Target, YheE from Bacillaceae: MFSHFQYKSVGLKARKPKWEISFFYQGSYYRALYLHDGQFDWFEPAPPESEQEKLQSQIHELMLFHVYEK

Starting nanobody (VHH), numbered sequentially along the chain: QVQLVESGGGLVQAGGSLRLSCAASGAAANAVIMTWFRQAPGKEREFVAAVLVRYGTTTYLPSVKGRFTISRDNAKNTVYLQMSSLKPEDTAVYYCGGQLELEPGKPDDLDYWGQGTQVTVSS

The predicted pose of the binder on its target:
């Protein structure tokens, strides 16, 4: 489970929105761009490849949840 | 031209089941999120369920979680809402919506929506 999840808009013009996300996982800090369709663009350091699918699945749930929650 | 078409509504007894369908055509087939909303007489439109199309991730209104299931058939560009354990309070017009972009905090920013299908749950 990750902690301290944050997201903020980084798309400034009438372009497809992008979100910078960040969180702590197992003592490390990670950041990525989350694109309009849910694709990830990880900043370095990226999470281990073996864990990315699981982390991404959990983040999709959070991002989708935040579309519809206050 | 209508790009989202709902079907499958009707009259059902409490405890019963229905499956709604929403067929997407044209540009609506490119939606990244497909959503079901509902609106009962005298109430505001209410989010019910959504699916993030590329990944299959779903989220639900808490009061329907465990009773309703949203799913998608990628080959048919069709999203479904399987409704079970229906209650009279689920009575509403159900609308399908499509969003071209995932945007936190913008639940009603639909790029496409259908005309709705009536679901009536009798006691």
């Amino acid at each position: 489970m990750f902690s301290h999840f944050q997201y903020k808009s980084v798309g400034l013009k009438a372009r497809k929105p992008k979100w910078e996300i960040s969180f702590f996982y197992q003592g490390s800090y990670y950041r990525a761009l989350y694109l309009h369709d849910g694709q990830f663009d990880w900043f370095e350091p990226a999470p281990p490849e073996s864990e990315q699918e699981k982390l991404q699945s959990q983040i999709h749930e959070l991002m989708l949840f935040h579309v519809y929650e206050k | 031209q209508v790009q989202l078409v709902e079907s499958g509504g009707g009259l059902v007894q409490a405890g019963g089941s229905l499956r709604l369908s929403c067929a997407a055509s044209g540009a609506a087939a490119n939606a990244v999120i497909m959503t079901w909303f509902r609106q009962a007489p005298g109430k505001e439109r209410e989010f019910v369920a959504a699916v993030l199309v590329r990944y299959g991730t779903t989220t639900y209104l808490p009061s329907v979680k465990g009773r309703f299931t949203i799913s998608r058939d990628n080959a048919k560009n069709t999203v479904y809402l399987q409704m079970s354990s229906l209650k009279p309070e689920d009575t509403a017009v159900y609308y399908c919506g499509g969003q071209l972009e995932l945007e936190p905090g913008k639940p009603d920013d639909l790029d496409y929506w259908g005309q709705g299908t009536q679901v009536t749950v009798s006691s």

All structures and outcomes here are model predictions, and none has been tested experimentally.

## Variant 1: L110->Q

L110->Q, in the binder's CDR3, ranked better than the starting design and was kept. Neither leucine nor glutamine made steady contact with the target, so the contacts did not explain the gain.

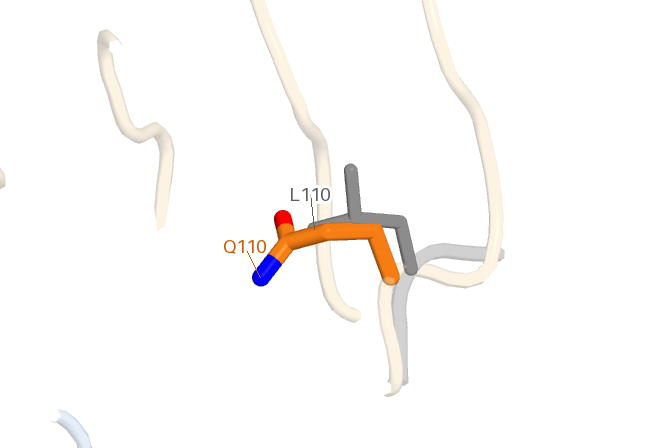
L110->Q, with no target residue near enough to draw; close-ups show old side chains in gray, new ones in orange and target residues in blue. Only one of the repeated predictions is pictured each time, with dashes for its possible hydrogen bonds; the text follows the consensus of the predictions, so the two can differ.

## Variant 2: E103->R and P107->G

Together, the CDR3 mutations E103->R and P107->G were predicted to strengthen binding, and both were carried forward. Position 103 only grazed the target before and after. P107 had rested against target Y68, whereas G107 formed a backbone-to-backbone hydrogen bond with target V67, as did binder K106. A more flexible loop may have settled closer to the target, but neither mutation was tried alone.

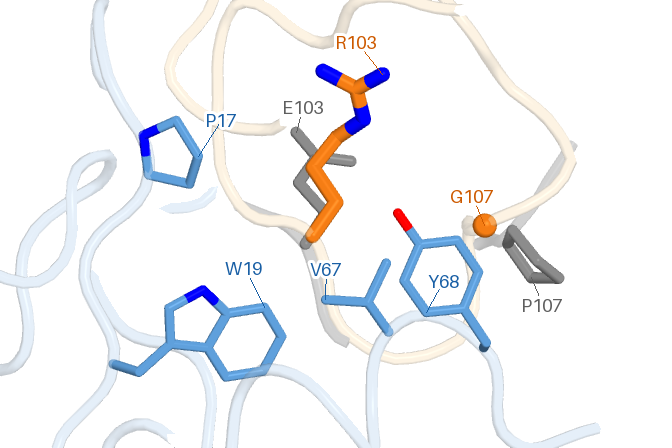
E103->R and P107->G near target P17, W19, V67 and Y68.

## Variant 3: P104->I

P104->I in CDR3 ranked level with the best design so far and was not kept. Isoleucine preserved proline's packing against target Y7, W19 and H66 and also reached M63. This largely aromatic patch seemed to accept either nonpolar side chain.

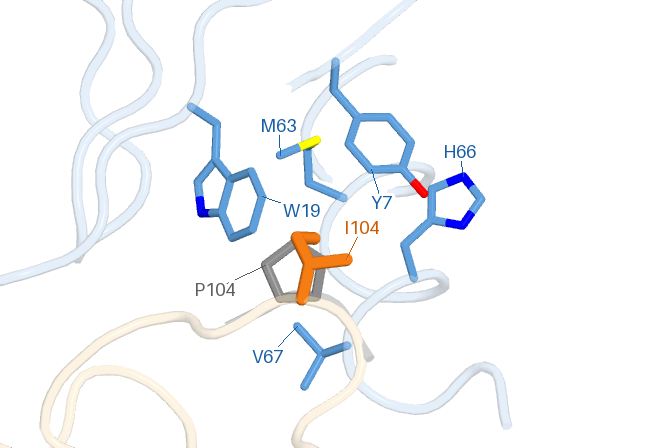
P104->I with target Y7, W19, M63, H66 and V67.

## Variant 4: L102->I

The predicted effect of L102->I in CDR3 was neutral, and leucine stayed. Isoleucine retained the contact with target Y34 and the backbone hydrogen bond to H36, but exchanged M63 and V67 for H36 and D37 as packing partners. Binder Y55 gained a hydrogen bond to the backbone of target G38. These changes may have offset one another.

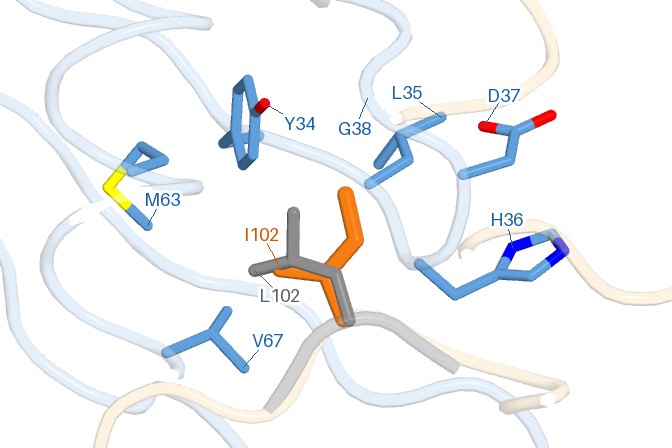
L102->I with target Y34, H36, D37, M63 and V67.

## Variant 5: Y55->L

Y55->L in CDR2 gave a much poorer predicted binder and was discarded. Tyrosine had lain across target G38, Q39 and H60, while leucine reached only H60. Binder L102 picked up target W19, but that apparently could not replace the coverage of the broad, flat ring.

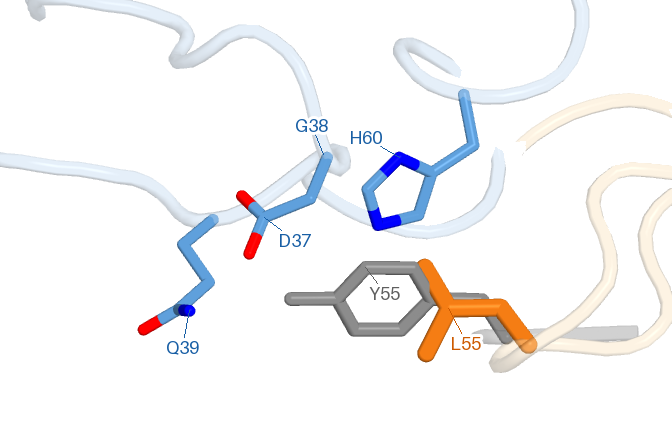
Y55->L beside target D37, G38, Q39 and H60.

## Variant 6: L52->G

With L52->G in CDR2, the nanobody was far less likely to bind, by the model, and the mutation was dropped. L52 had packed against target H60. With glycine, the complex could not be placed reliably, suggesting that the leucine side chain helped seat CDR2.

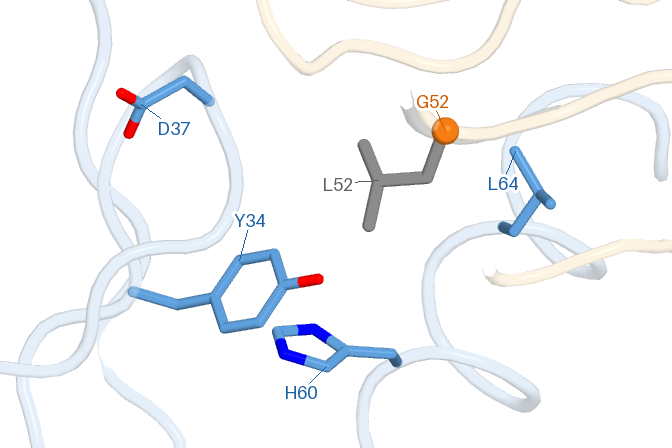
L52->G, overlaid on the earlier pose, with target Y34, D37, H60 and L64.

## Variant 7: R54->G and Y55->R

The CDR2 pair R54->G and Y55->R ranked far worse and was set aside. R54 had formed a salt bridge with target D37 and both hydrogen-bonded to and packed against Q39, while Y55 had covered G38, Q39 and H60. The variant had no trustworthy binding geometry. Moving the arginine one place along evidently did not restore what was removed, though the blame could not be divided between the mutations.

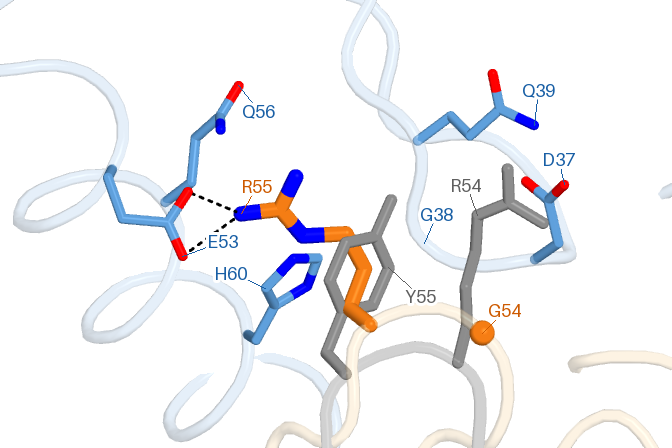
R54->G and Y55->R near target D37, G38, Q39 and H60.

## Variant 8: P104->N

P104->N was predicted to weaken binding sharply, so proline remained. Where proline had packed against target Y7, W19 and H66, asparagine merely brushed W19 and V67. Other contacts rearranged too, with binder I33 losing target L64, T59 losing Y68 and L102 losing M63. Since isoleucine had been tolerated, the likely problem was a polar amide in a nonpolar patch, more than the loss of proline's rigidity.

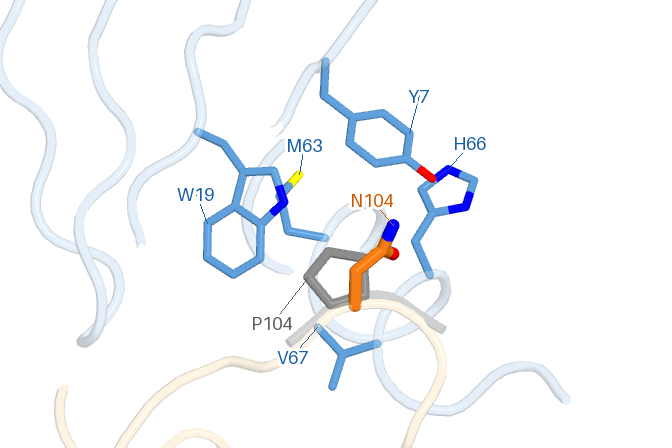
P104->N with target Y7, W19, M63, H66 and V67.

## Variant 9: L52->R

L52->R had a strongly negative predicted effect and was rejected. In place of leucine's contact with target H60, the model found no dependable arrangement of the complex. With both glycine and a long, charged arginine faring badly, the site appeared to need a medium-sized hydrophobic side chain.

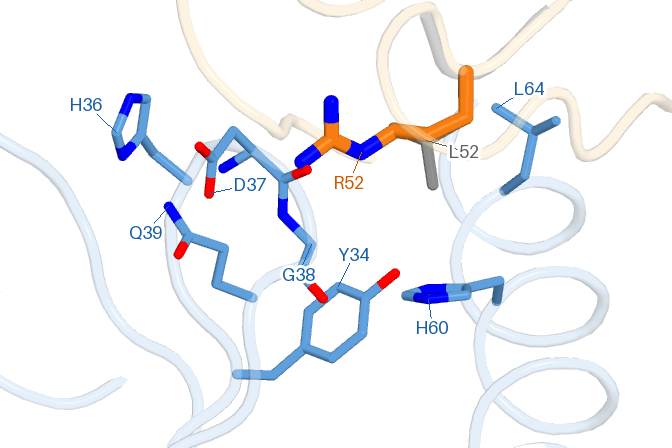
L52->R, overlaid on the earlier pose, near target Y34, D37, H60 and L64.

## Variant 10: I33->V and Y55->N

Combining I33->V in CDR1 with Y55->N produced a far poorer predicted binder, and neither was kept. Valine still touched target L64. Asparagine hydrogen-bonded to and packed against target H60 but gave up G38 and Q39. Binder Q99 also lost its hydrogen bond to target Y68, and L102 lost Y34 and M63. The reduced coverage at 55 echoed the leucine variant, although a contribution from valine could not be excluded.

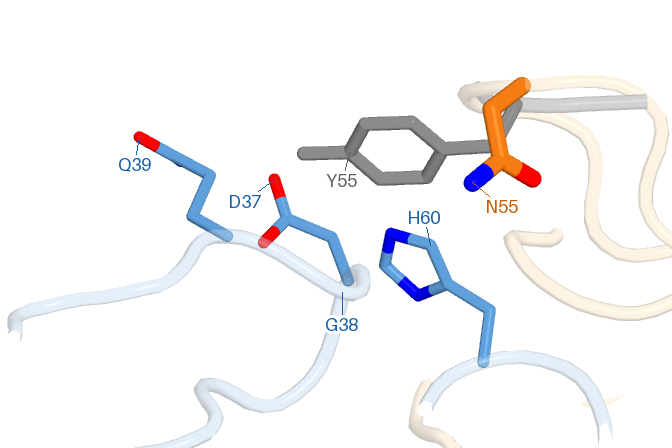
Y55->N beside target D37, G38, Q39 and H60.

## Variant 11: E101->V

E101->V in CDR3 left the ranking essentially unchanged and was not adopted. Valine packed against target P17 and H36 as glutamate had, suggesting that the negative charge was dispensable. Nearby, binder R103 gained target P17 while L102 lost M63.

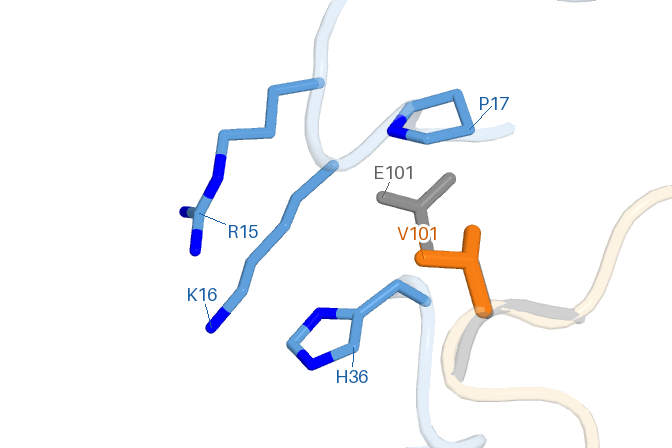
E101->V with target R15, K16, P17 and H36.

## Variant 12: G105->T

G105->T in CDR3 ranked far below the best design so far, and glycine stayed. The G105 backbone had hydrogen-bonded to the backbones of target H66 and V67. Threonine kept the V67 bond and touched Y68, but the H66 bond disappeared, and neighbouring binder P104 came away from target Y7 and H66. A branched side chain probably hindered the close approach that glycine allowed.

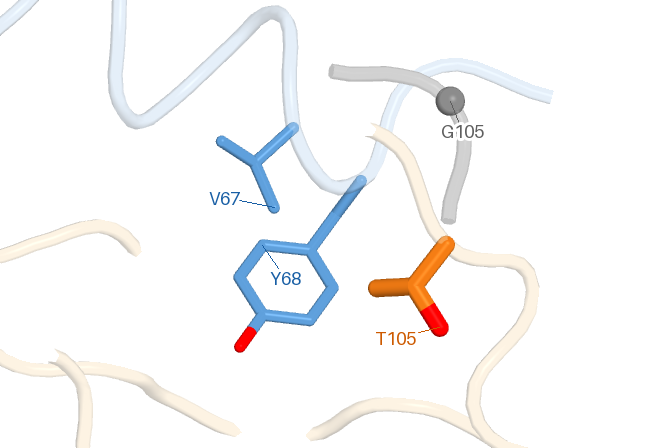
G105->T near target V67 and Y68, with the old binder overlaid on the new pose.

## Variant 13: Q99->M

Predicted binding was about the same with Q99->M in CDR3, which was not carried forward. Glutamine's hydrogen bond to target Y68 gave way to methionine packing against V67, apparently an even trade of polar for hydrophobic contact.

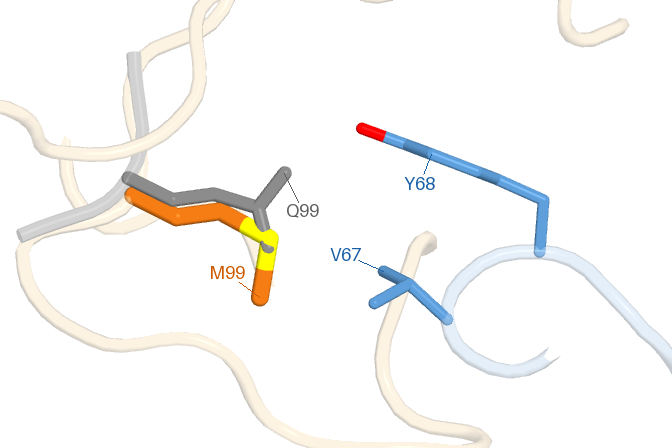
Q99->M with target V67 and Y68.

## Variant 14: T35->M and R103->W

T35->M in CDR1, paired with R103->W, made binding much less likely by the model, and both were dropped. T35 had hydrogen-bonded to and packed against target Y68. Methionine did neither, only skimming V67, and binder T59 lost Y68 as well. Tryptophan reached target L12, P17 and W19, where arginine had made little contact. Disturbed packing around Y68 plausibly outweighed this new surface, but the mutations were not separated.

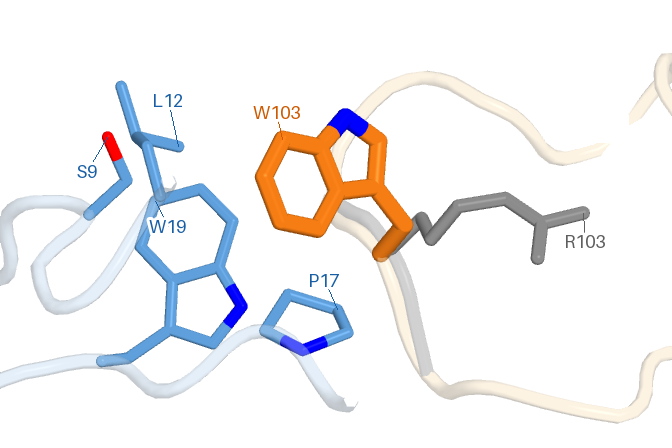
R103->W with target S9, L12, P17 and W19.

## Variant 15: E101->A

E101->A gave a better predicted binder and became the best design so far. Alanine kept the contact with target P17 and let go of H36, so added contacts did not explain the gain. Because valine had also removed the charge without helping, small size may have been what mattered.

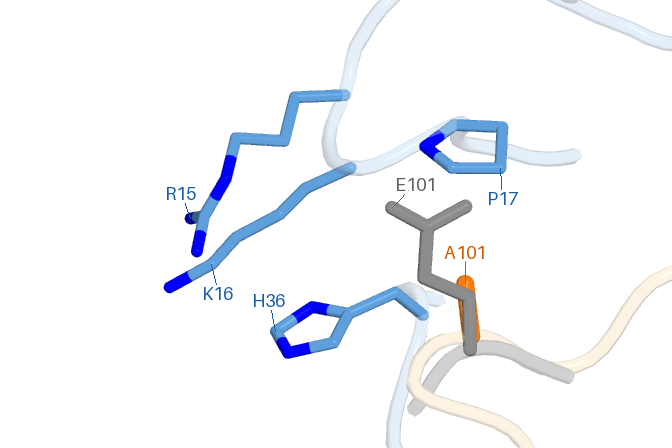
E101->A with target R15, K16, P17 and H36.

## Variant 16: K106->R

K106->R in CDR3 made no appreciable difference to the ranking, and lysine was retained. Lysine had only lightly touched target V67 in the best design so far, while R106 formed a backbone-to-backbone hydrogen bond with it. Such a bond needs no particular side chain, consistent with the similar result for these basic residues.

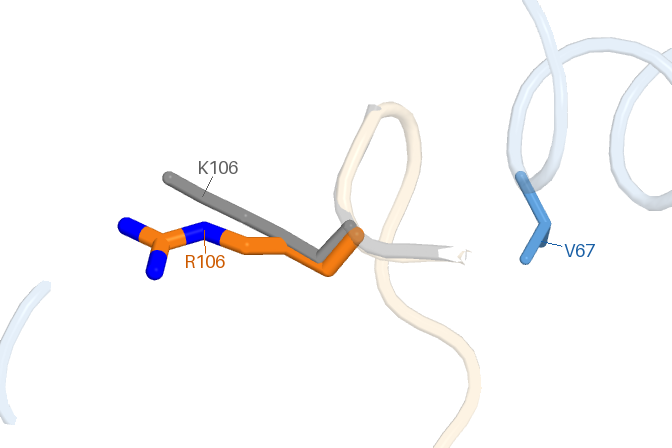
K106->R next to target V67.

## Variant 17: Y55->L

Y55->L, this time in the design carrying A101, ranked worse and was not kept. Leucine again held target H60 but lost G38 and Q39. Binder A101 gained target H36, while R54 lost its hydrogen bond and packing with Q39, suggesting that tyrosine also helped position its neighbour.

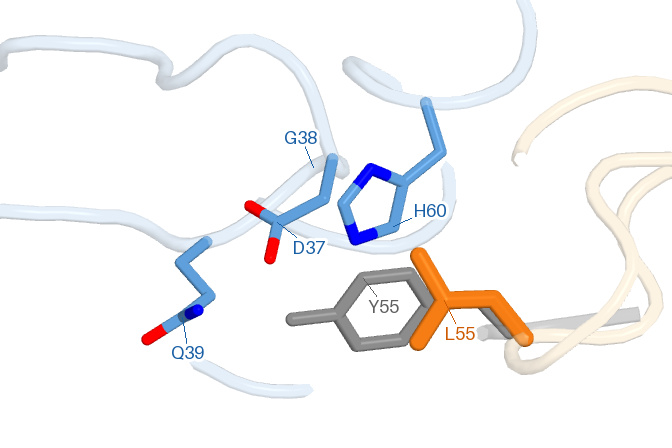
Y55->L in the A101 design, beside target D37, G38, Q39 and H60.

## Variant 18: T35->R and R54->K

T35->R with R54->K was predicted to weaken binding greatly, and the pair was discarded. R35 hydrogen-bonded to the backbone of target Y68 but lacked threonine's packing, and K54 scarcely reached target Q39, which arginine had held. The binder shifted: its F47 and A50 left target Y68, I33 left L64, and F47 and T59 met E69. A long residue at 35 may have crowded Y68, though the lysine could also have contributed.

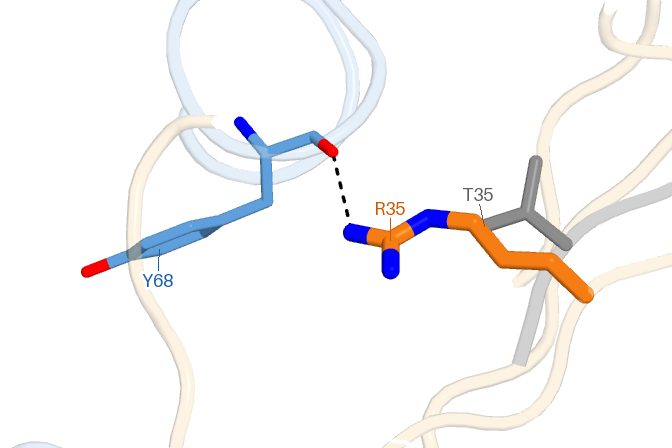
T35->R next to target Y68.

## The final design

The best design overall came from variant 15 and carried E101->A, E103->R, P107->G and L110->Q. It ranked far better than the start, and its interface was predicted with confidence.

Final sequence: QVQLVESGGGLVQAGGSLRLSCAASGAAANAVIMTWFRQAPGKEREFVAAVLVRYGTTTYLPSVKGRFTISRDNAKNTVYLQMSSLKPEDTAVYYCGGQLALRPGKGDDQDYWGQGTQVTVSS

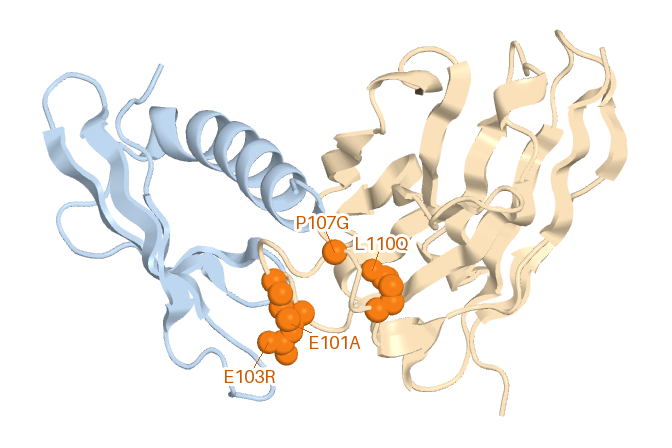
The final complex, with the target in pale blue, the binder in pale orange and side chains that differ from the start as orange spheres.

## What the predictions favor

The predictions favor a binder that wraps the target's helical stretch from H60 to Y68. Target Y68 sat among binder T35, F47, A50, T59 and Q99, and target L64 against I33, T57 and T59. Small, hydrogen-bonding threonine looks best at 35, although longer residues were tried only alongside other mutations. Position 99 accepts glutamine or methionine.

In CDR2, the model prefers hydrophobic leucine at 52 against target H60 and aromatic tyrosine at 55 across G38, Q39 and H60. Arginine at 54, bonded to target Q39, is probably worth keeping, though it was never changed alone.

In CDR3, the preferences are small alanine at 101 beside target P17, leucine or isoleucine at 102 against Y34, and proline or isoleucine at 104 against Y7, W19 and H66. Glycine at 105 lets the backbone pair with target H66 and V67, and glycine at 107, introduced together with R103, bonds to V67 as well.

The changes to avoid, by these predictions, are glycine or arginine at 52, loss of the ring at 55, a polar amide at 104, a branched side chain at 105 and, less certainly, bulk at 35.